Designing a nanobody against a phosducin domain-containing protein from Ogataea

The site on this Ogataea phosducin domain-containing protein poses a mixed chemical problem. Greasy side chains on helices and loops lie among acidic residues, polar groups and exposed backbone. A binder has to cover the nonpolar surface while offering a partner to any polar group it takes out of water. All the structures and changes in binding described here are computer predictions, with no laboratory measurement behind them.

Target sequence: MSDSESLRELEDEMDDYLVQYREQRMEELAKEVRHAKNAQDAYQEITDEGELMRKTTGTRNVVIFFHNPEFQTCKLVDQALRELASKYYDTHFYKIEALNAPFLAVKLQIKVLPCVLTYKDGVETGRVVGLQGLIQGTDLASFKTQSLENLLLRRGVLKHRVSDMKY

Starting nanobody, 120 residues: QVQLQESGGGLVQAGGSLRLSCAASGSSISNYNVGWYRQAPGKQRELVAAILTNGKAKYANSVKGRFTISRDNAANTVYLQMNSLKPEDTAVYYCNVEVWREYYGYEQYWGQGTQVTVSS

Backbone model:
């Protein structure tokens, strides 16, 4: 009587016997193509803070960027997150202007922009306040996307995919 | 620099209404998000309503359907219409404008506050 039931797992198993290795490889490629097409929309600006809460509830890996588009420090982080969103398909990247999120900014105590929050399964796992740990002293030119990437990887909100690994 | 002055507080019976005003000077109120906060004795100051520069209004769940924030740019004033008042609405009400500054962070400019007392 009990149903075994990850529907996702059942679909992966239903056609194993059909054939084999040709079709499995085509399905894997098609899945990669769908993920690549979705990457064009992977980094979303949300203008309503209620919508942001609804989109992020229950989502496994989320990065949320509170920003002001006129700030140079925010432009640096925005560009870096856009690069990372194109690379890490399994993580959901959102940004919201702090001015569009007065209640979230108060509730989450956002005091400095840029502010990048990381969530796993609805629980905050960390935050990057300003450019702390991302530049040398006050030198904005020392900012590197890789520094942010490494921090997010350490937080577990980003994960390397096996197909993207070199060495 | 913007300066803010609240008015319209007072004593009212539960179920009653009050209209608070936040008159701005030194700058146009339309340049800012404007918030109404309240602080009851022994509690943290909380945001209850905000009106954004684009005119969108937002409310805390505790006041939705009872409070209405609005802006009159010609009078350089923001209002908070408070209906169906409850004793737990008793607090000092503050209006504020908020400014995000690169490198200095979040800055707020507050009025002096106006007392609202709701008797049962």
């Amino acid at each position: 009587m009990s149903d075994s039931e990850s529907l996702r797992e059942l679909e992966d198993e239903m056609d194993d016997y059909l054939v084999q290795y040709r079709e499995q490889r085509m399905e894997e490629l098609a899945k990669e193509v769908r993920h690549a097409k979705n990457a064009q929309d992977a980094y979303q600006e949300i203008t309503d803070e209620g919508e942001l809460m609804r989109k992020t509830t229950g989502t496994r890996n989320v990065v949320i960027f509170f920003h002001n588009p006129e700030f140079q420090t925010c432009k640096l982080v925005d560009q870096a997150l856009r690069e990372l969103a194109s690379k890490y398909y399994d993580t959901h990247f959102y940004k919201i202007e702090a001015l569009n999120a007065p209640f979230l900014a108060v509730k989450l105590q956002i005091k400095v922009l840029p502010c990048v929050l990381t969530y796993k399964d609805g629980v905050e796992t960390g935050r990057v306040v300003g450019l702390q740990g991302l530049i040398q002293g006050t030198d904005l030119a020392s900012f590197k996307t890789q520094s942010l990437e490494n921090l997010l990887l350490r937080r577990g909100v980003l994960k390397h995919r096996v197909s993207d690994m070199k060495y | 620099q913007v300066q803010l002055q609240e008015s319209g507080g007072g004593l009212v019976q539960a179920g009653g209404s009050l209209r608070l005003s936040c008159a701005a000077s030194g700058s146009s109120i339309s340049n800012y998000n404007v918030g109404w906060y309240r602080q009851a004795p022994g509690k943290q100051r909380e945001l209850v309503a905000a009106i954004l520069t684009n005119g969108k209004a937002k409310y805390a769940n505790s006041v939705k359907g009872r409070f209405t924030i609005s802006r009159d740019n010609a009078a350089n004033t923001v209002y908070l219409q408070m209906n169906s008042l409850k004793p737990e609405d008793t607090a000092v009400y503050y209006c504020n404008v908020e400014v995000w500054r690169e490198y200095y962070g979040y800055e707020q400019y507050w009025g002096q506050g106006t007392q609202v007392t709701v008797s049962s």

Numbering runs sequentially along each chain and follows no antibody scheme. In the starting model, the binder's framework residues L47 and A60 and CDR2 residues A50, L52 and K58 gather around target P102 and F103. Binder K56 forms a salt bridge with target D48, and K58 with both D48 and E49. In CDR1, N33 hydrogen-bonds to the backbone of target L99, while CDR3 stretches from target F71 and T73 to K111. Each design is made from, and compared with, the reference, meaning the best design so far. Substitutions always refer to the binder.

The first design combines W100Q, E102N and G105F in CDR3, and scores far below the reference. Binder W100 normally lies against target F71, A98, L99 and I110 through L113. Binder E102 hydrogen-bonds to target T73 and the backbone of Q72 and T73, while G105 only grazes target K111. The variant has no reliable pose, so its contacts are unknown. Losing an aromatic ring, losing a charge and adding bulk could each be responsible.

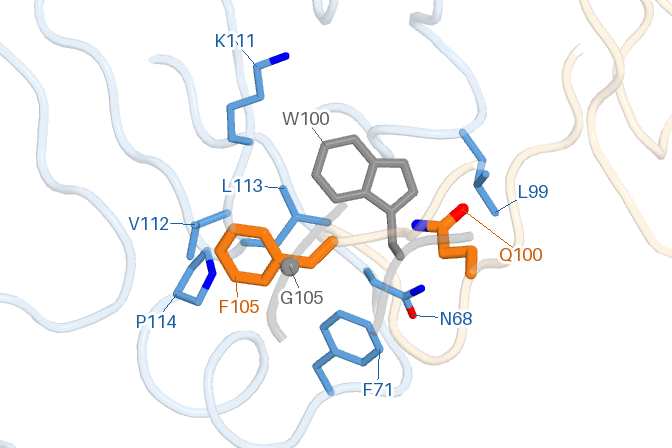
W100Q and G105F laid onto the reference pose near target F71, L99 and K111 to L113, with old side chains gray, new ones orange and target residues blue. Only one of the repeated predictions is pictured each time, with dashes for its possible hydrogen bonds; the text goes by what most predictions agree on, which may be fewer bonds.

L52M, in CDR2, is expected to hurt binding. Leucine rests on target P102, and methionine keeps that contact while reaching L99 and N100 as well. Touching more of the target evidently need not help. The contacts do not explain the drop, though a longer, more flexible chain may cost more to hold in place.

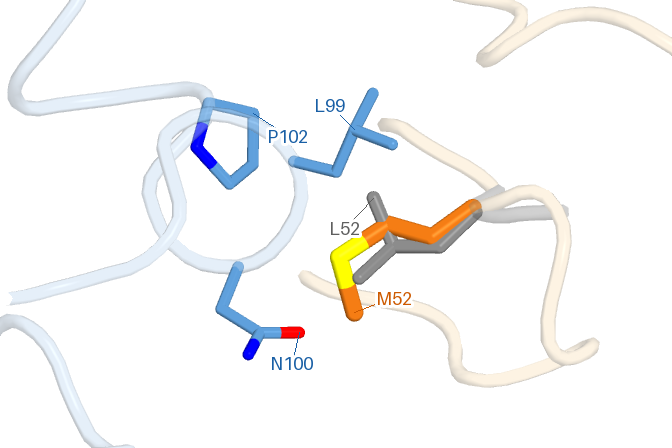
L52M beside target L99, N100 and P102, with the old binder laid onto the new pose.

With L52V at the same position, the design scores about level with the reference. Valine still sits on target P102. Elsewhere, binder N33 gains packing against target L99 and binder Y37 against target V106, while binder W100 trades target I110 for A105. A compact, branched side chain seems sufficient here, but leucine stays.

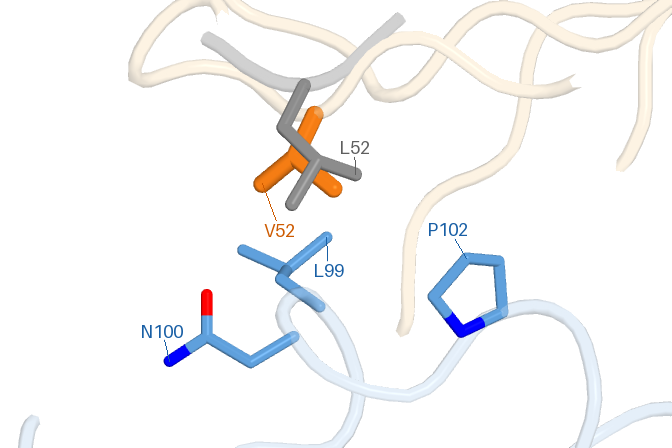
L52V with target L99, N100 and P102.

K56Q and K58Y in CDR2, together with W100Q in CDR3, score far below the reference. These substitutions remove both lysines that pair with the target's D48 and E49, and put a polar amide where the tryptophan covered a largely nonpolar surface. No dependable pose emerges, and with two regions disturbed at once, the loss cannot be assigned to either.

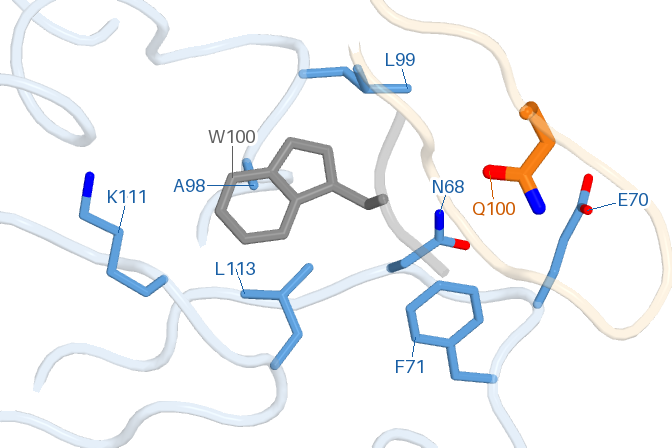
W100Q laid onto the reference pose, among target residues including F71, A98, L99, K111 and L113.

G105P, in CDR3, is expected to help. Where glycine merely brushed target K111, proline packs against target V112, and binder E102 gains packing against target T73. The ring offers a small nonpolar surface that suits valine. Proline also restricts the backbone, so it may hold the loop nearer its bound shape. This design becomes the reference.

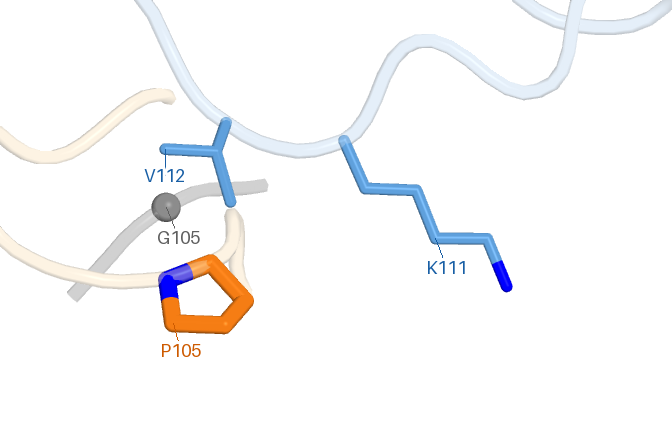
G105P next to target K111 and V112.

The next design carries W100Y, Y104R and Y106A, all in CDR3, and scores far below the new reference, with no trustworthy pose. In the reference, binder Y104 hardly meets target K111, whereas binder Y106 packs on that lysine and shares a backbone hydrogen bond with it. Tyrosine at binder position 100 remains aromatic, but is smaller than tryptophan and brings a hydroxyl to a greasy surface. That could be costly, although this design alone cannot separate the substitutions.

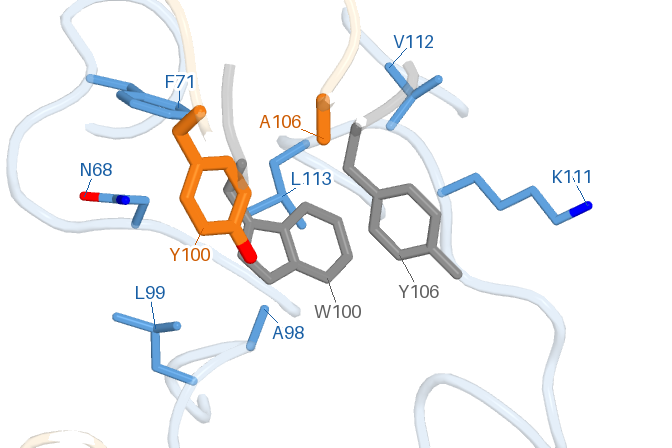
W100Y and Y106A laid onto the reference pose, with target residues including F71, L99, K111 and L113.

On its own, E102P is expected to hurt badly. The binder's glutamate packs along target F71, Q72 and T73, and hydrogen-bonds to T73 and to the backbone of Q72 and T73. A carboxylate is well suited to accepting bonds from backbone amides and a threonine hydroxyl. Proline's side chain cannot do this, and it may also distort CDR3. The variant cannot be placed on the target with confidence.

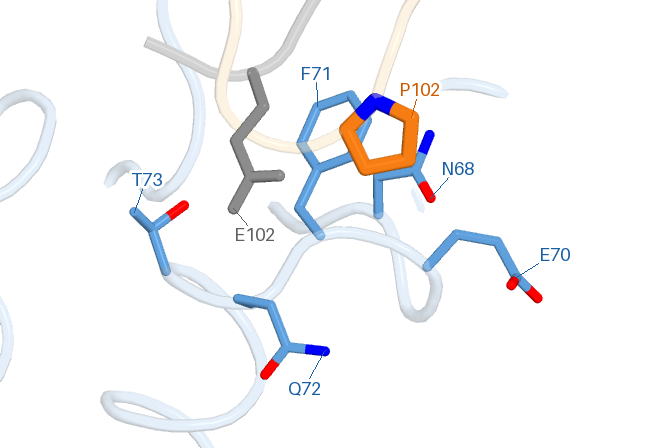
E102P laid onto the reference pose near target F71, Q72 and T73.

One residue earlier in CDR3, R101G scores far below the reference. Arginine makes only glancing contact with target F71, as does glycine, and the one contact lost is between binder Y103 and target T73. That seems too little to explain so large a drop. Glycine may loosen the backbone between binder W100 and E102, or the arginine may support the loop's own structure.

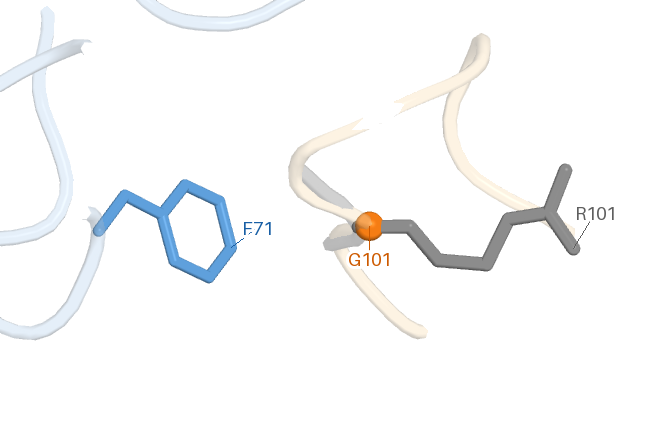
R101G near target F71, with the old binder laid onto the new pose.

Combining Y59H in CDR2 with E102V and Y103I in CDR3 puts the design far below the reference, again without a reliable pose. Binder Y59 only skims target F103, while binder Y103 leans on target T73. Valine at binder position 102 cannot make the glutamate's side-chain hydrogen bonds, which fits the proline result, but the other substitutions may contribute.

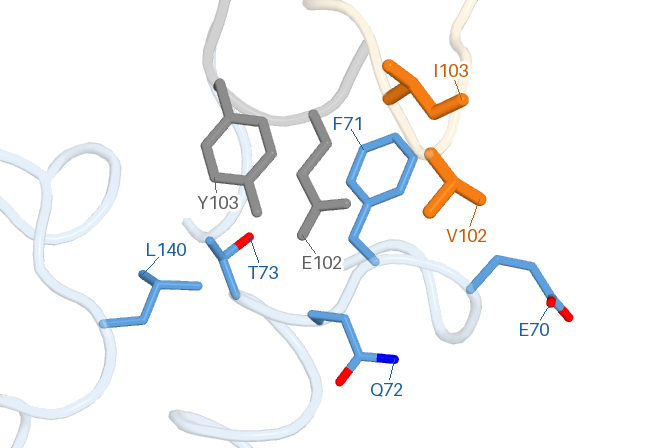
E102V and Y103I laid onto the reference pose, with target residues including F71, Q72, T73 and L140.

Y104R by itself leaves the score essentially unchanged. Tyrosine lies at the fringe of target K111, and arginine at the fringe of K111 and V112, while binder E102 loses its packing on target Q72. This CDR3 position probably faces mostly solvent, which would explain why it tolerates a new charge. The reference keeps its tyrosine.

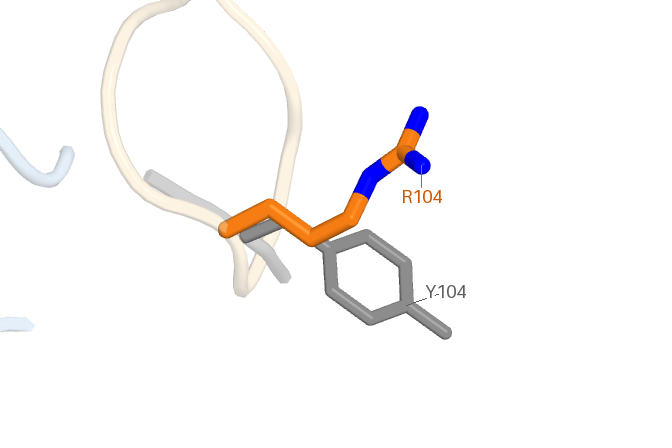
Y104R, with no target residue close enough to be drawn.

For K58Y alone, the expected harm to binding is large. This CDR2 lysine does two jobs, pairing its charged tip with target D48 and E49 while packing against target P102 and F103. Tyrosine retains only the P102 contact, and new packing between binder N33 and target L99 does not compensate. The position appears to need a positive charge on a long nonpolar stem. This substitution could also be enough to account for the earlier drop with K56Q, K58Y and W100Q.

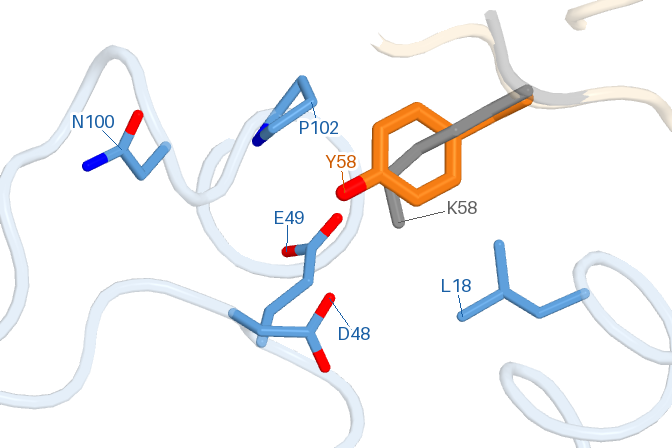
K58Y near target D48, E49 and P102, with the old binder laid onto the new pose.

A design with L52M, R101L and E102K scores far below the reference and yields no credible pose. The methionine has already scored lower alone, and leucine replaces an arginine that may support CDR3. Lysine at binder position 102 presents a hydrogen-bond donor to target groups around Q72 and T73 that probably need an acceptor. Any of these could contribute.

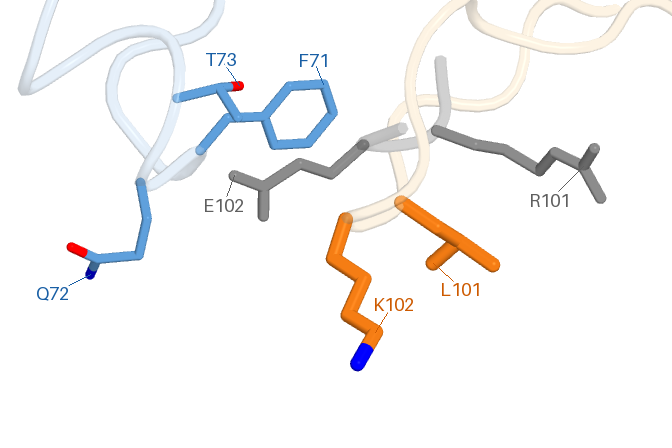
E102K and R101L laid onto the reference pose beside target F71, Q72 and T73.

E102A is expected to hurt severely, and leaves the pose uncertain. Alanine removes the carboxylate and most of the side chain without adding bulk or imposing proline's backbone constraint. The simplest reading is that the glutamate's own interactions with target F71, Q72 and T73 matter. That also fits the designs carrying asparagine, proline, valine and lysine here.

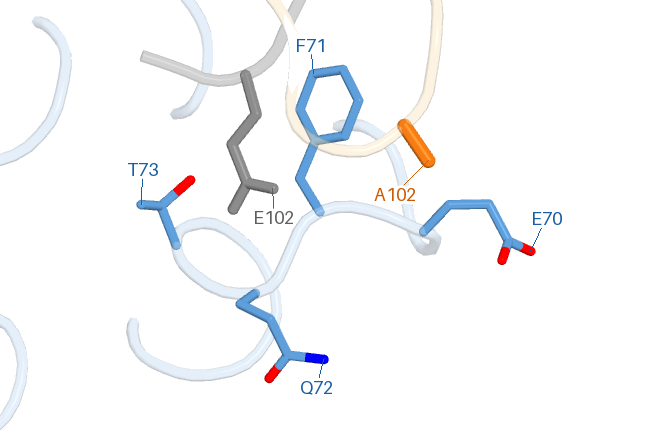
E102A laid onto the reference pose near target F71, Q72 and T73.

Back in CDR2, K56R makes little difference to the score. The lysine's salt bridge to target D48 disappears, and arginine makes only marginal contact with target T47 and D48. This bridge seems to be worth little, perhaps because water competes for it at the edge of the interface. The substitution is not kept.

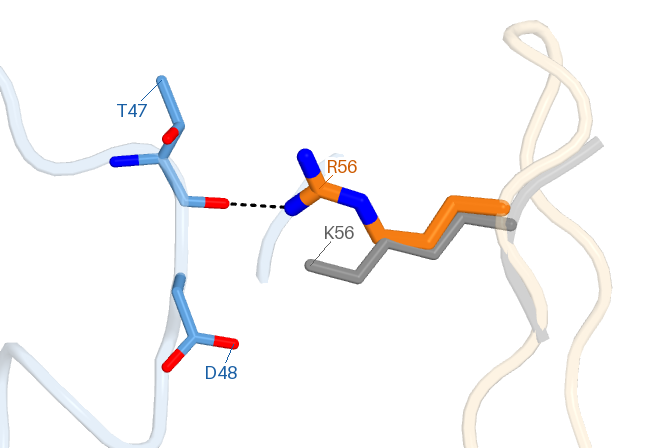
K56R alongside target T47 and D48.

Y59N, also in CDR2, scores roughly the same as the reference. Both tyrosine and asparagine sit just within reach of target F103, so the aromatic ring appears to add little to the interface. The reference is unchanged.

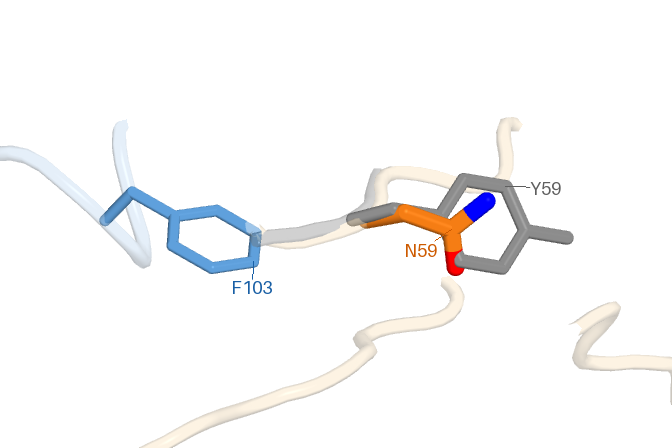
Y59N near target F103, with the old binder laid onto the new pose.

Together, A57G in CDR2 and Y106A and E107R in CDR3 score above the reference. Binder positions 57 and 107 have no persistent target contact before or after. Alanine at binder position 106 gives up the tyrosine's packing on target K111 but keeps the backbone hydrogen bond, which needs no particular side chain. The contacts do not explain the gain. Loop shape or overall charge may be involved, and no single substitution can take the credit. All three are carried forward.

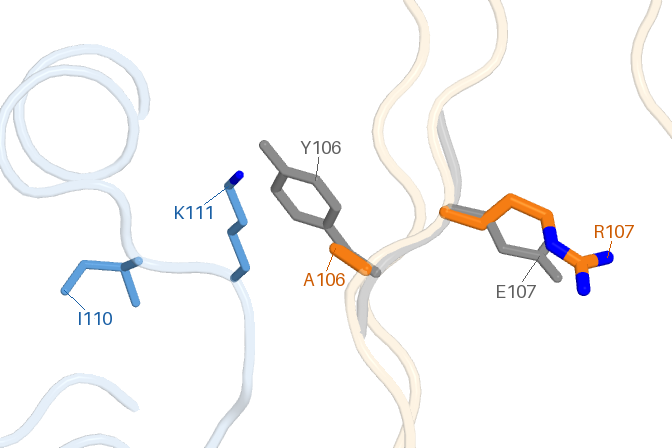
Y106A and E107R near target I110 and K111.

This last design is the best overall. It carries A57G, G105P, Y106A and E107R, scores far above the starting nanobody, and has a confidently predicted interface.

Final sequence: QVQLQESGGGLVQAGGSLRLSCAASGSSISNYNVGWYRQAPGKQRELVAAILTNGKGKYANSVKGRFTISRDNAANTVYLQMNSLKPEDTAVYYCNVEVWREYYPARQYWGQGTQVTVSS

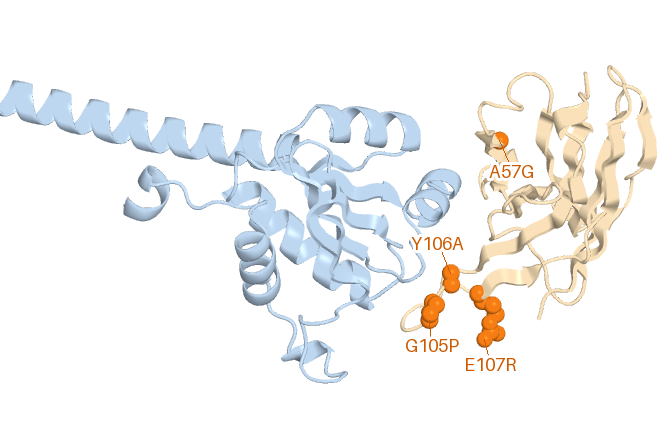
The final complex, with the target pale blue, the binder pale orange and the side chains that differ from the start as orange spheres.

The predictions favor a binder with a large aromatic side chain at position 100, covering target F71, A98, L99, I110, K111 and L113. Tryptophan is never replaced alone, so its importance is inferred. Still, every design lacking it scores far lower, including the one whose other substitutions, Y104R and Y106A, are tolerated in other designs. The evidence is more direct for glutamate at binder position 102, hydrogen-bonding to target Q72 and T73, and for lysine at 58, which in the final model pairs with target E49 and packs on P102 and F103.

Around these, the models favor a compact, branched nonpolar residue at binder position 52 against target P102, and proline at 105 against target V112. Binder position 106 appears to matter mainly for its backbone bond to target K111. Binder N33, L47, A50, A60 and Y103 supply further contacts, though none is tested alone, while positions 56, 59 and 104 tolerate the single substitutions tried. The changes the predictions argue against are removing the carboxylate at binder position 102, shrinking the tryptophan at 100, and placing tyrosine at 58, methionine at 52 or glycine at 101.